Recognition of a zinc ribbon protein by a minibinder loop

A surface that mixes exposed nonpolar groups with charged ones sets a double problem: a partner must cover the former without stripping the latter of water and leaving them unpaired. This site on a zinc ribbon domain-containing protein from Methanosphaera sp. was such a surface. All structures and binding effects described here were computed rather than measured.

The target sequence: MNICQSCSIPLYDKYKGTNKDASLSNEYCKYCYENGEFKEDRTLEEEIEHLIPMYIDDRDISEEEARVELRKILSPLKRWSKN

The starting minibinder: GLRGRRLTAREASDLIFRFNEEIEAAWEEARRRNGRPAPELEFAPFPNAGDAQVDVERLQRRLLSAYPPEVRAQAGAIFRELVEAILEERRRRQ

In silico complex, binder last:
Amino acid sequence: MNICQSCSIPLYDKYKGTNKDASLSNEYCKYCYENGEFKEDRTLEEEIEHLIPMYIDDRDISEEEARVELRKILSPLKRWSKN
Amino acid sequence: GLRGRRLTAREASDLIFRFNEEIEAAWEEARRRNGRPAPELEFAPFPNAGDAQVDVERLQRRLLSAYPPEVRAQAGAIFRELVEAILEERRRRQ
């Protein structure tokens, strides 16, 4: 099973984003990607900061610990590891 | 109860996915029976990786707080059933 190359969630068909031609994306989820475009134009650092509140809301870790974890999760993904 | 229970990030993501499916089915049934539209809520299963475990009680509070009070008992029952199913599946894998 593929994971979203922007935010790491599983890419079941229900969660797939859409390409410009309305077909389902096999790389990005609907929360990140719609109509062939990312919904938010962020750097990796901005995305990490955006996700911290949700990540710590149900975990007993600090913001700094969450930042470390999120960088480890996200930095290898296609959107963020790009050449 | 759910106090003290923990899930891995992957288990929590799977729980959220199943919860969305069960809620959608339950709301469709309620709409058909009562003719009243239910709010469509869907929770992203973020993130499904990392080492930090998810506190099940905190996850439940986060998800259920999004619902109107009149449906929280039903949503809570669904959540608890799914937690038990996932924990049983974990036990069988070991």
């Amino acid at each position: 099973m593929n994971i979203c190359q922007s935010c790491s969630i599983p890419l079941y068909d229900k969660y797939k984003g859409t390409n410009k031609d309305a077909s389902l994306s096999n790389e990005y989820c609907k929360y990140c990607y719609e109509n062939g475009e990312f919904k938010e134009d962020r750097t990796l650092e901005e995305e990490i900061e955006h996700l911290i509140p949700m990540y710590i809301d149900d975990r007993d870790i600090s913001e700094e610990e969450a930042r470390v974890e999120l960088r480890k999760i996200l930095s290898p993904l296609k959107r963020w590891s790009k050449n | 109860g759910l106090r003290g229970r923990r899930l891995t990030a992957r288990e929590a993501s799977d729980l959220i996915f199943r919860f969305n499916e069960e809620i959608e089915a339950a709301w469709e049934e309620a709409r058909r029976r009562n003719g009243r539209p239910a709010p469509e809520l869907e929770f992203a299963p973020f993130p499904n990786a990392g080492d930090a475990q998810v506190d099940v009680e905190r996850l439940q509070r986060r998800l259920l707080s999004a619902y109107p009070p009149e449906v929280r008992a039903q949503a809570g029952a669904i959540f608890r059933e799914l937690v038990e199913a996932i924990l049983e599946e974990r036990r069988r894998r070991q």

The binder's first helix faced target Y12, K14 and Y15, and its second faced the acidic pair D57 and D58. A long loop between the helices crossed target I9, P10, Y31 and R59. Each mutant was compared with the parent, meaning the best design up to that point.

With A44Y and R62L, predicted binding was severely compromised. Loop residue A44 had rested against target Y31, while R62 in the second helix had formed salt bridges with target D57 and D58. The mutant could not be placed reliably, so crowding by tyrosine and loss of charge pairing remained only plausible causes.

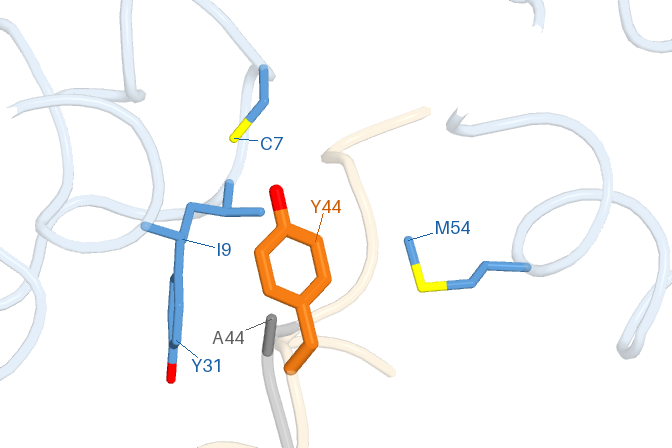
A44Y near target C7, I9, Y31 and M54, with the old side chain gray, the new one orange and target residues blue. In every panel, a dashed line is a polar contact in that particular model; some don't hold up in repeat predictions, and the text doesn't count them.

A44L with A52E seemed to diminish modelled affinity greatly. The binder shifted, L44 left target Y31, and loop position 52 lost its contacts with target R59 and I61, including a backbone hydrogen bond. Glutamate found no steady partner, suggesting that this spot suited a small side chain more than a charge opposite to arginine's.

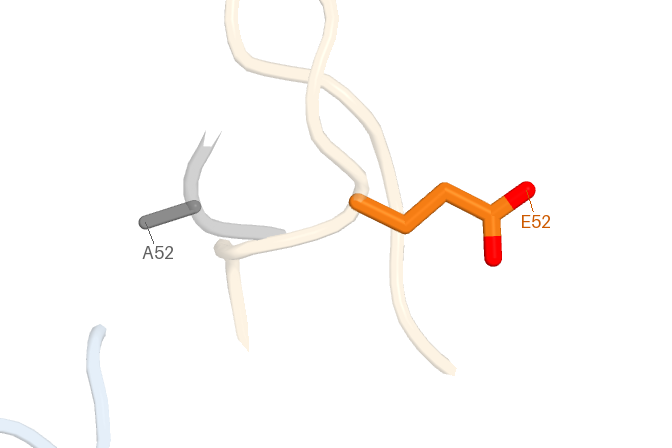
A52E, with no target residue near enough to be drawn.

The pair E42L and P45V read as a large loss for predicted binding. In the parent's loop, E42 had paired with target K14 and K30, and P45 had lain against target I9 and Y15. No dependable complex emerged; removing a charge and loosening the backbone may both have mattered.

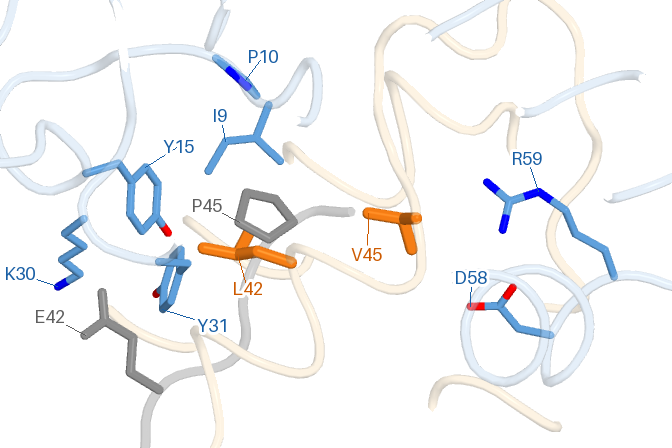
E42L and P45V with target I9, P10, Y15, K30, Y31, D58 and R59.

The mutant carrying E21Y and N48K was expected to bind far less avidly than the parent. It removed the first-helix carboxylate that had paired with target K14 and put a long cation where the loop had touched target P10. Either could have been costly, but the binding mode was too uncertain to tell.

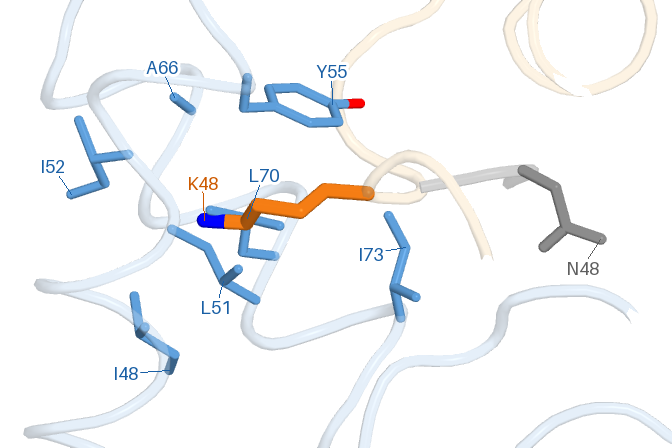
N48K with target I48, L51, I52, Y55, A66, L70 and I73.

Given F17H and N48A, the model expected much improved binding. In the first helix, histidine kept phenylalanine's contacts with target Y12 and Y15 and added a hydrogen bond to Y15. Binder A48 left target P10 and only grazed S8, while binder P47 moved from target Y55 to S8. A polar ring may have suited the tyrosines, or a smaller residue may have let the loop settle. Both substitutions passed into the new parent.

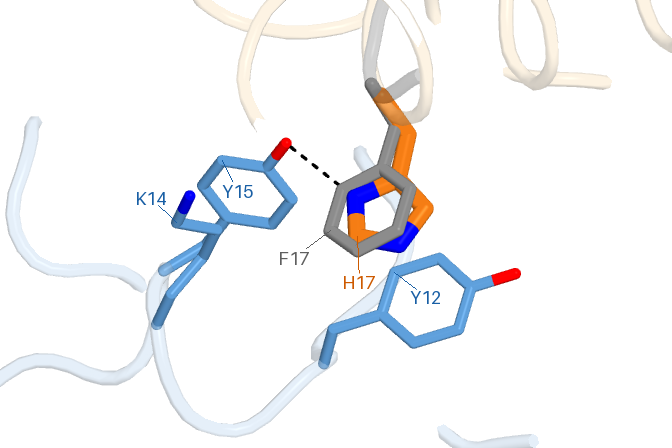
F17H with target Y12, K14 and Y15.

By the model's reckoning, adding E42P and F46P made a far weaker binder than this parent. Binder position 42 lost its contacts with target Y15, K30 and Y31. Position 46 traded target D58 for I9, P10 and Y15, but binder H17 lost its hold on Y15. Two new prolines may have constrained the loop too tightly.

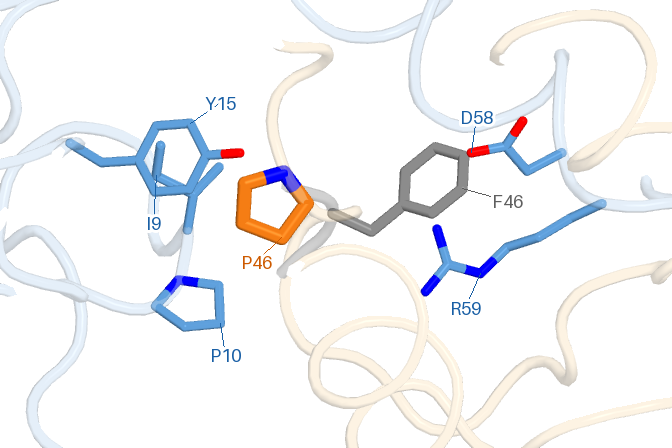
F46P with target I9, P10, Y15, D58 and R59.

With F46M and V54I, predicted binding was improved. Whereas F46 had leaned on target D58, methionine lay among target I9, P10, Y12 and Y15, plausibly a better setting for a flexible nonpolar chain. Binder I54 kept valine's partners, target D58 and R59. Nearby, binder F43 met target K14, binder P45 met target M54, and binder A44 gained a backbone hydrogen bond to target Y15, although H17 let go of that tyrosine. The contacts pointed to methionine, but neither substitution was tested alone. Both were carried forward.

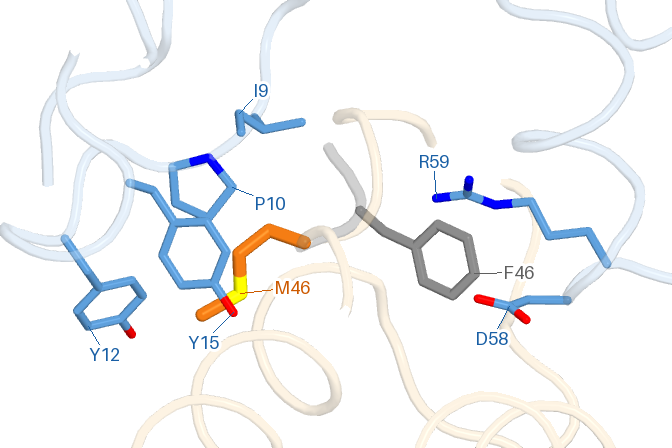
F46M with target I9, P10, Y12, Y15, D58 and R59.

S13Y with A49H appeared to diminish computed affinity sharply. The new first-helix tyrosine reached target I9 and P10, but the binder shifted and its M46 lost I9. Loop position 49 gave up a backbone hydrogen bond to target S8 and merely brushed I73. The tyrosine may have competed for a surface already occupied.

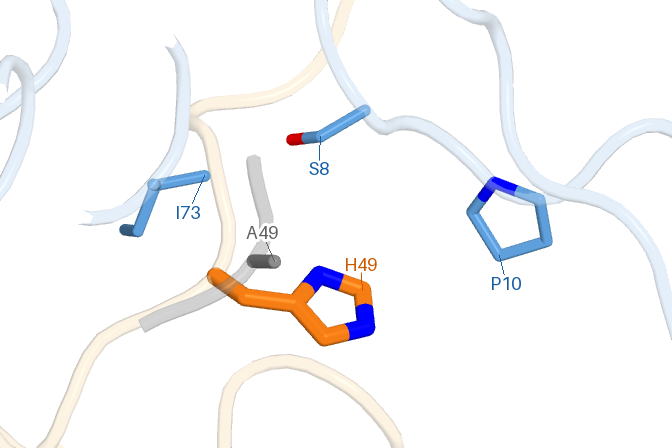
A49H with target S8, P10 and I73.

Together, A52L and I54W amounted to a heavy loss for modelled binding. Leucine extended to target Y55 and E69, and tryptophan stayed on target D58 and R59, yet the backbone hydrogen bonds from binder positions 48 and 52 to R59 disappeared. The added bulk probably held the main chain away from that arginine.

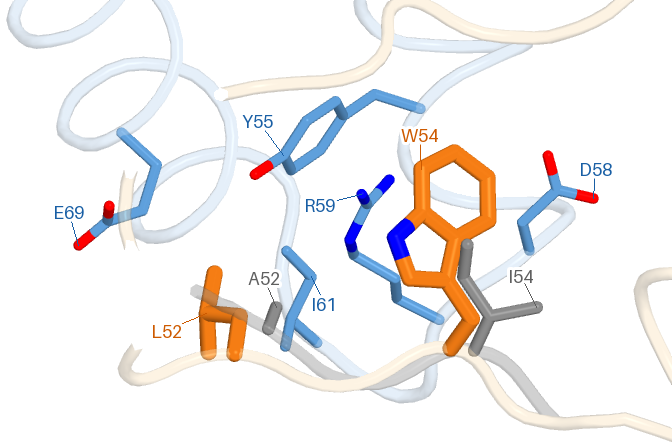
A52L and I54W with target Y55, D58, R59, I61 and E69.

The A44D and D51N mutant was predicted to bind much less avidly than the parent. Asparagine replaced a like-charge approach to target E69 with a backbone hydrogen bond, seemingly a good exchange. However, D44 bonded to target Y31 instead of Y15, and binder E24 and F43 lost interactions with target K14. That rearrangement may have outweighed any electrostatic relief.

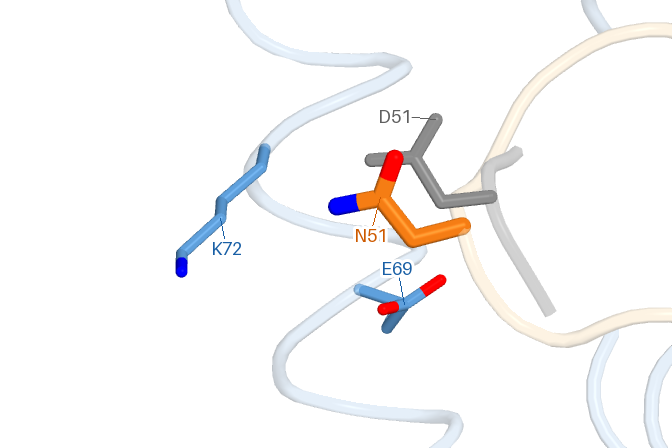
D51N with target E69 and K72.

Given A44P and M46F, the model expected greatly diminished binding. The restored phenylalanine left the target's nonpolar patch for D58. Proline, which has no amide hydrogen, sat against target Y31 without the backbone bond to Y15. Binder H17 regained Y15, so the interface seemed to have slipped back toward its earlier arrangement.

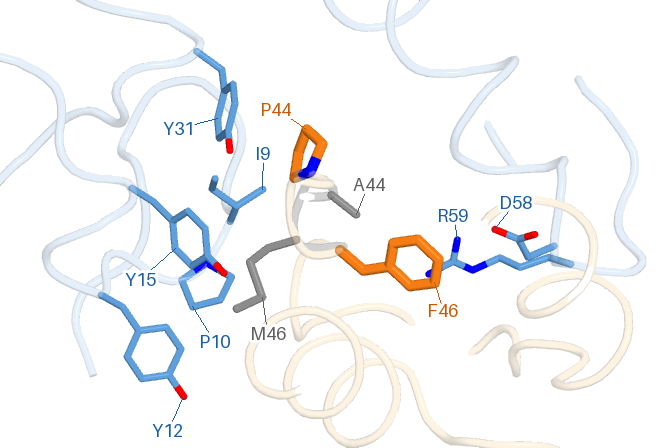
M46F and A44P with target I9, P10, Y12, Y15, Y31, D58 and R59.

As modelled, P47M with R62F gave a far weaker binder than the parent. Binder P47 had only skimmed the target but may have shaped the loop, and phenylalanine could not reproduce the salt bridge from R62 to target D58. No trustworthy structure was available to check either idea.

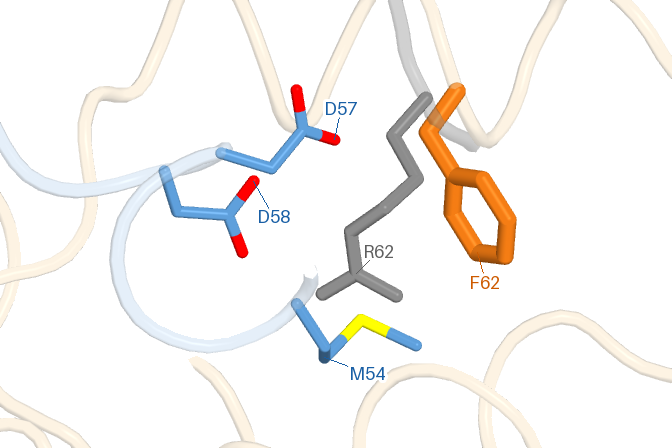
R62F with target M54, D57 and D58.

With I16M and G50A, predicted binding was badly compromised. Neither original residue had made much contact, and neither replacement found a steady partner, yet the binder shifted and lost interactions with target K14 and Y15. Direct contacts did not explain this; the loop may have needed glycine's conformational freedom.

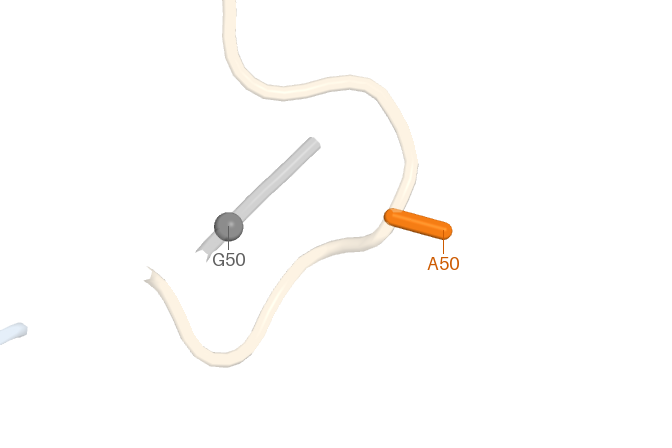
G50A, with no target residue close enough to appear.

I54Y with R62N seemed to cut modelled affinity steeply. Both binder positions had engaged target D58, one by packing and the other by charge. The mutant's placement was unresolved, but a bulky ring and a short neutral amide could each have weakened that attachment.

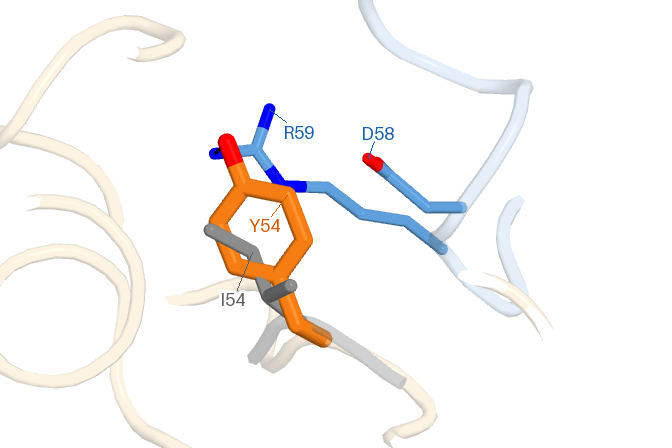
I54Y with target D58 and R59.

M46Q and D55A together counted as a major loss for predicted binding, and no convincing complex was found. Glutamine put a polar amide where methionine had covered the target's nonpolar patch. Binder D55 had bonded to target D58 main chain to main chain, which alanine could also do, so any cost there was presumably indirect.

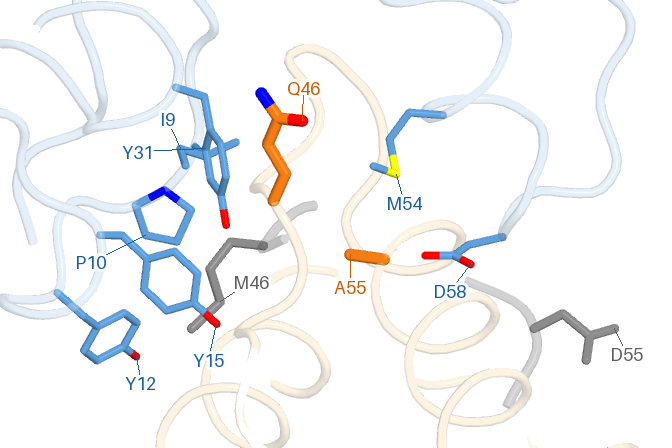
M46Q and D55A with target I9, P10, Y12, Y15, Y31, M54 and D58.

The E24V and D55R mutant was expected to bind far less avidly than the parent. Valine could not keep the first helix's salt bridge from E24 to target K14, and arginine reversed a loop charge. Nearby target acids apparently offered no rescue, although the bound geometry was uncertain.

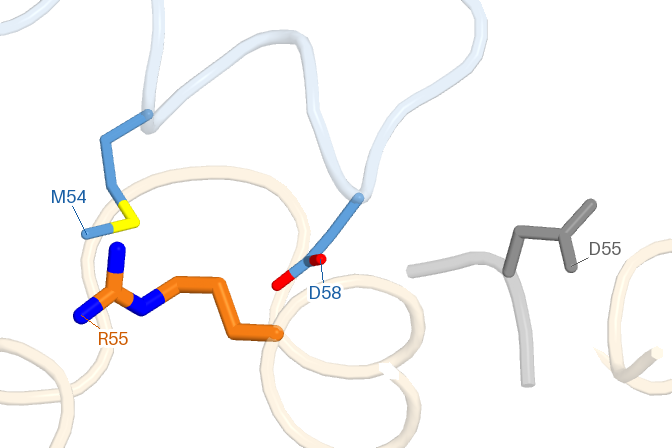
D55R with target M54 and D58.

By the model's reckoning, R6Q with E24P made a much weaker binder than the parent. Binder R6, in an early loop, had scarcely reached target D60, whereas E24 had both packed and paired with target K14. Neither replacement held a contact, and binder F43 and A44 lost target K14 and Y15, respectively. Proline, which also strains helices, was the likelier cause.

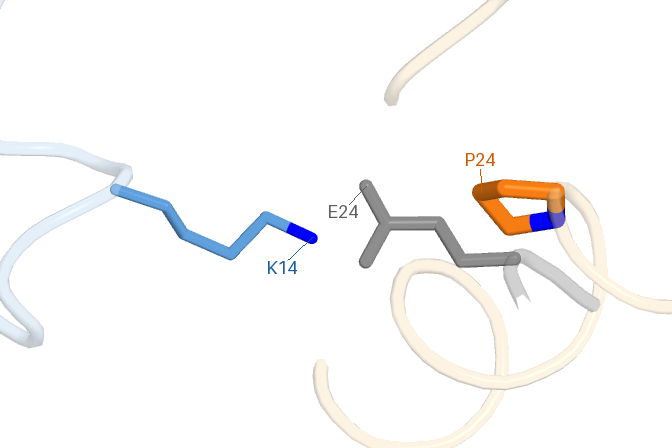
E24P with target K14.

The best design therefore carried F17H, F46M, N48A and V54I. It was predicted to bind far better than the starting design, through a confidently modelled interface.

Its sequence: GLRGRRLTAREASDLIHRFNEEIEAAWEEARRRNGRPAPELEFAPMPAAGDAQIDVERLQRRLLSAYPPEVRAQAGAIFRELVEAILEERRRRQ

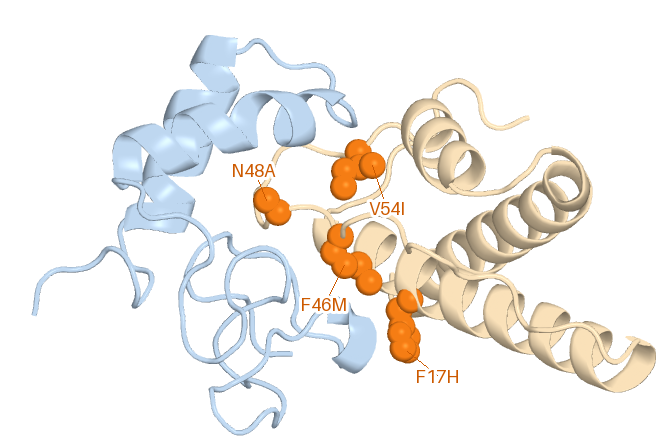
The final complex, with the target pale blue, the binder pale orange and side chains that differ from the start as orange spheres.

The predictions favored a closely fitted loop between two helices with complementary charges. On the binder's first helix, this meant histidine at 17 against target Y12, an amide at 20 bonding to target Y15, and acids at 21 and 24 for target K14. On the second, it meant arginines at 58 and 62 for target D60 and D58. In the loop, the favored arrangement placed F43 on target K14, P45 on target Y31 and M54, a flexible nonpolar chain at 46 over target I9, P10, Y12 and Y15, and a medium aliphatic chain at 54 against target D58 and R59. Alanines at binder positions 44, 48, 49 and 52, along with D55, carried the backbone hydrogen bonds.

The predictions disfavored enlarging the loop's small residues, introducing prolines, putting aromatic rings at binder position 54 and removing charges that paired with the target. Because every mutant carried two substitutions, each single-position preference remained an inference.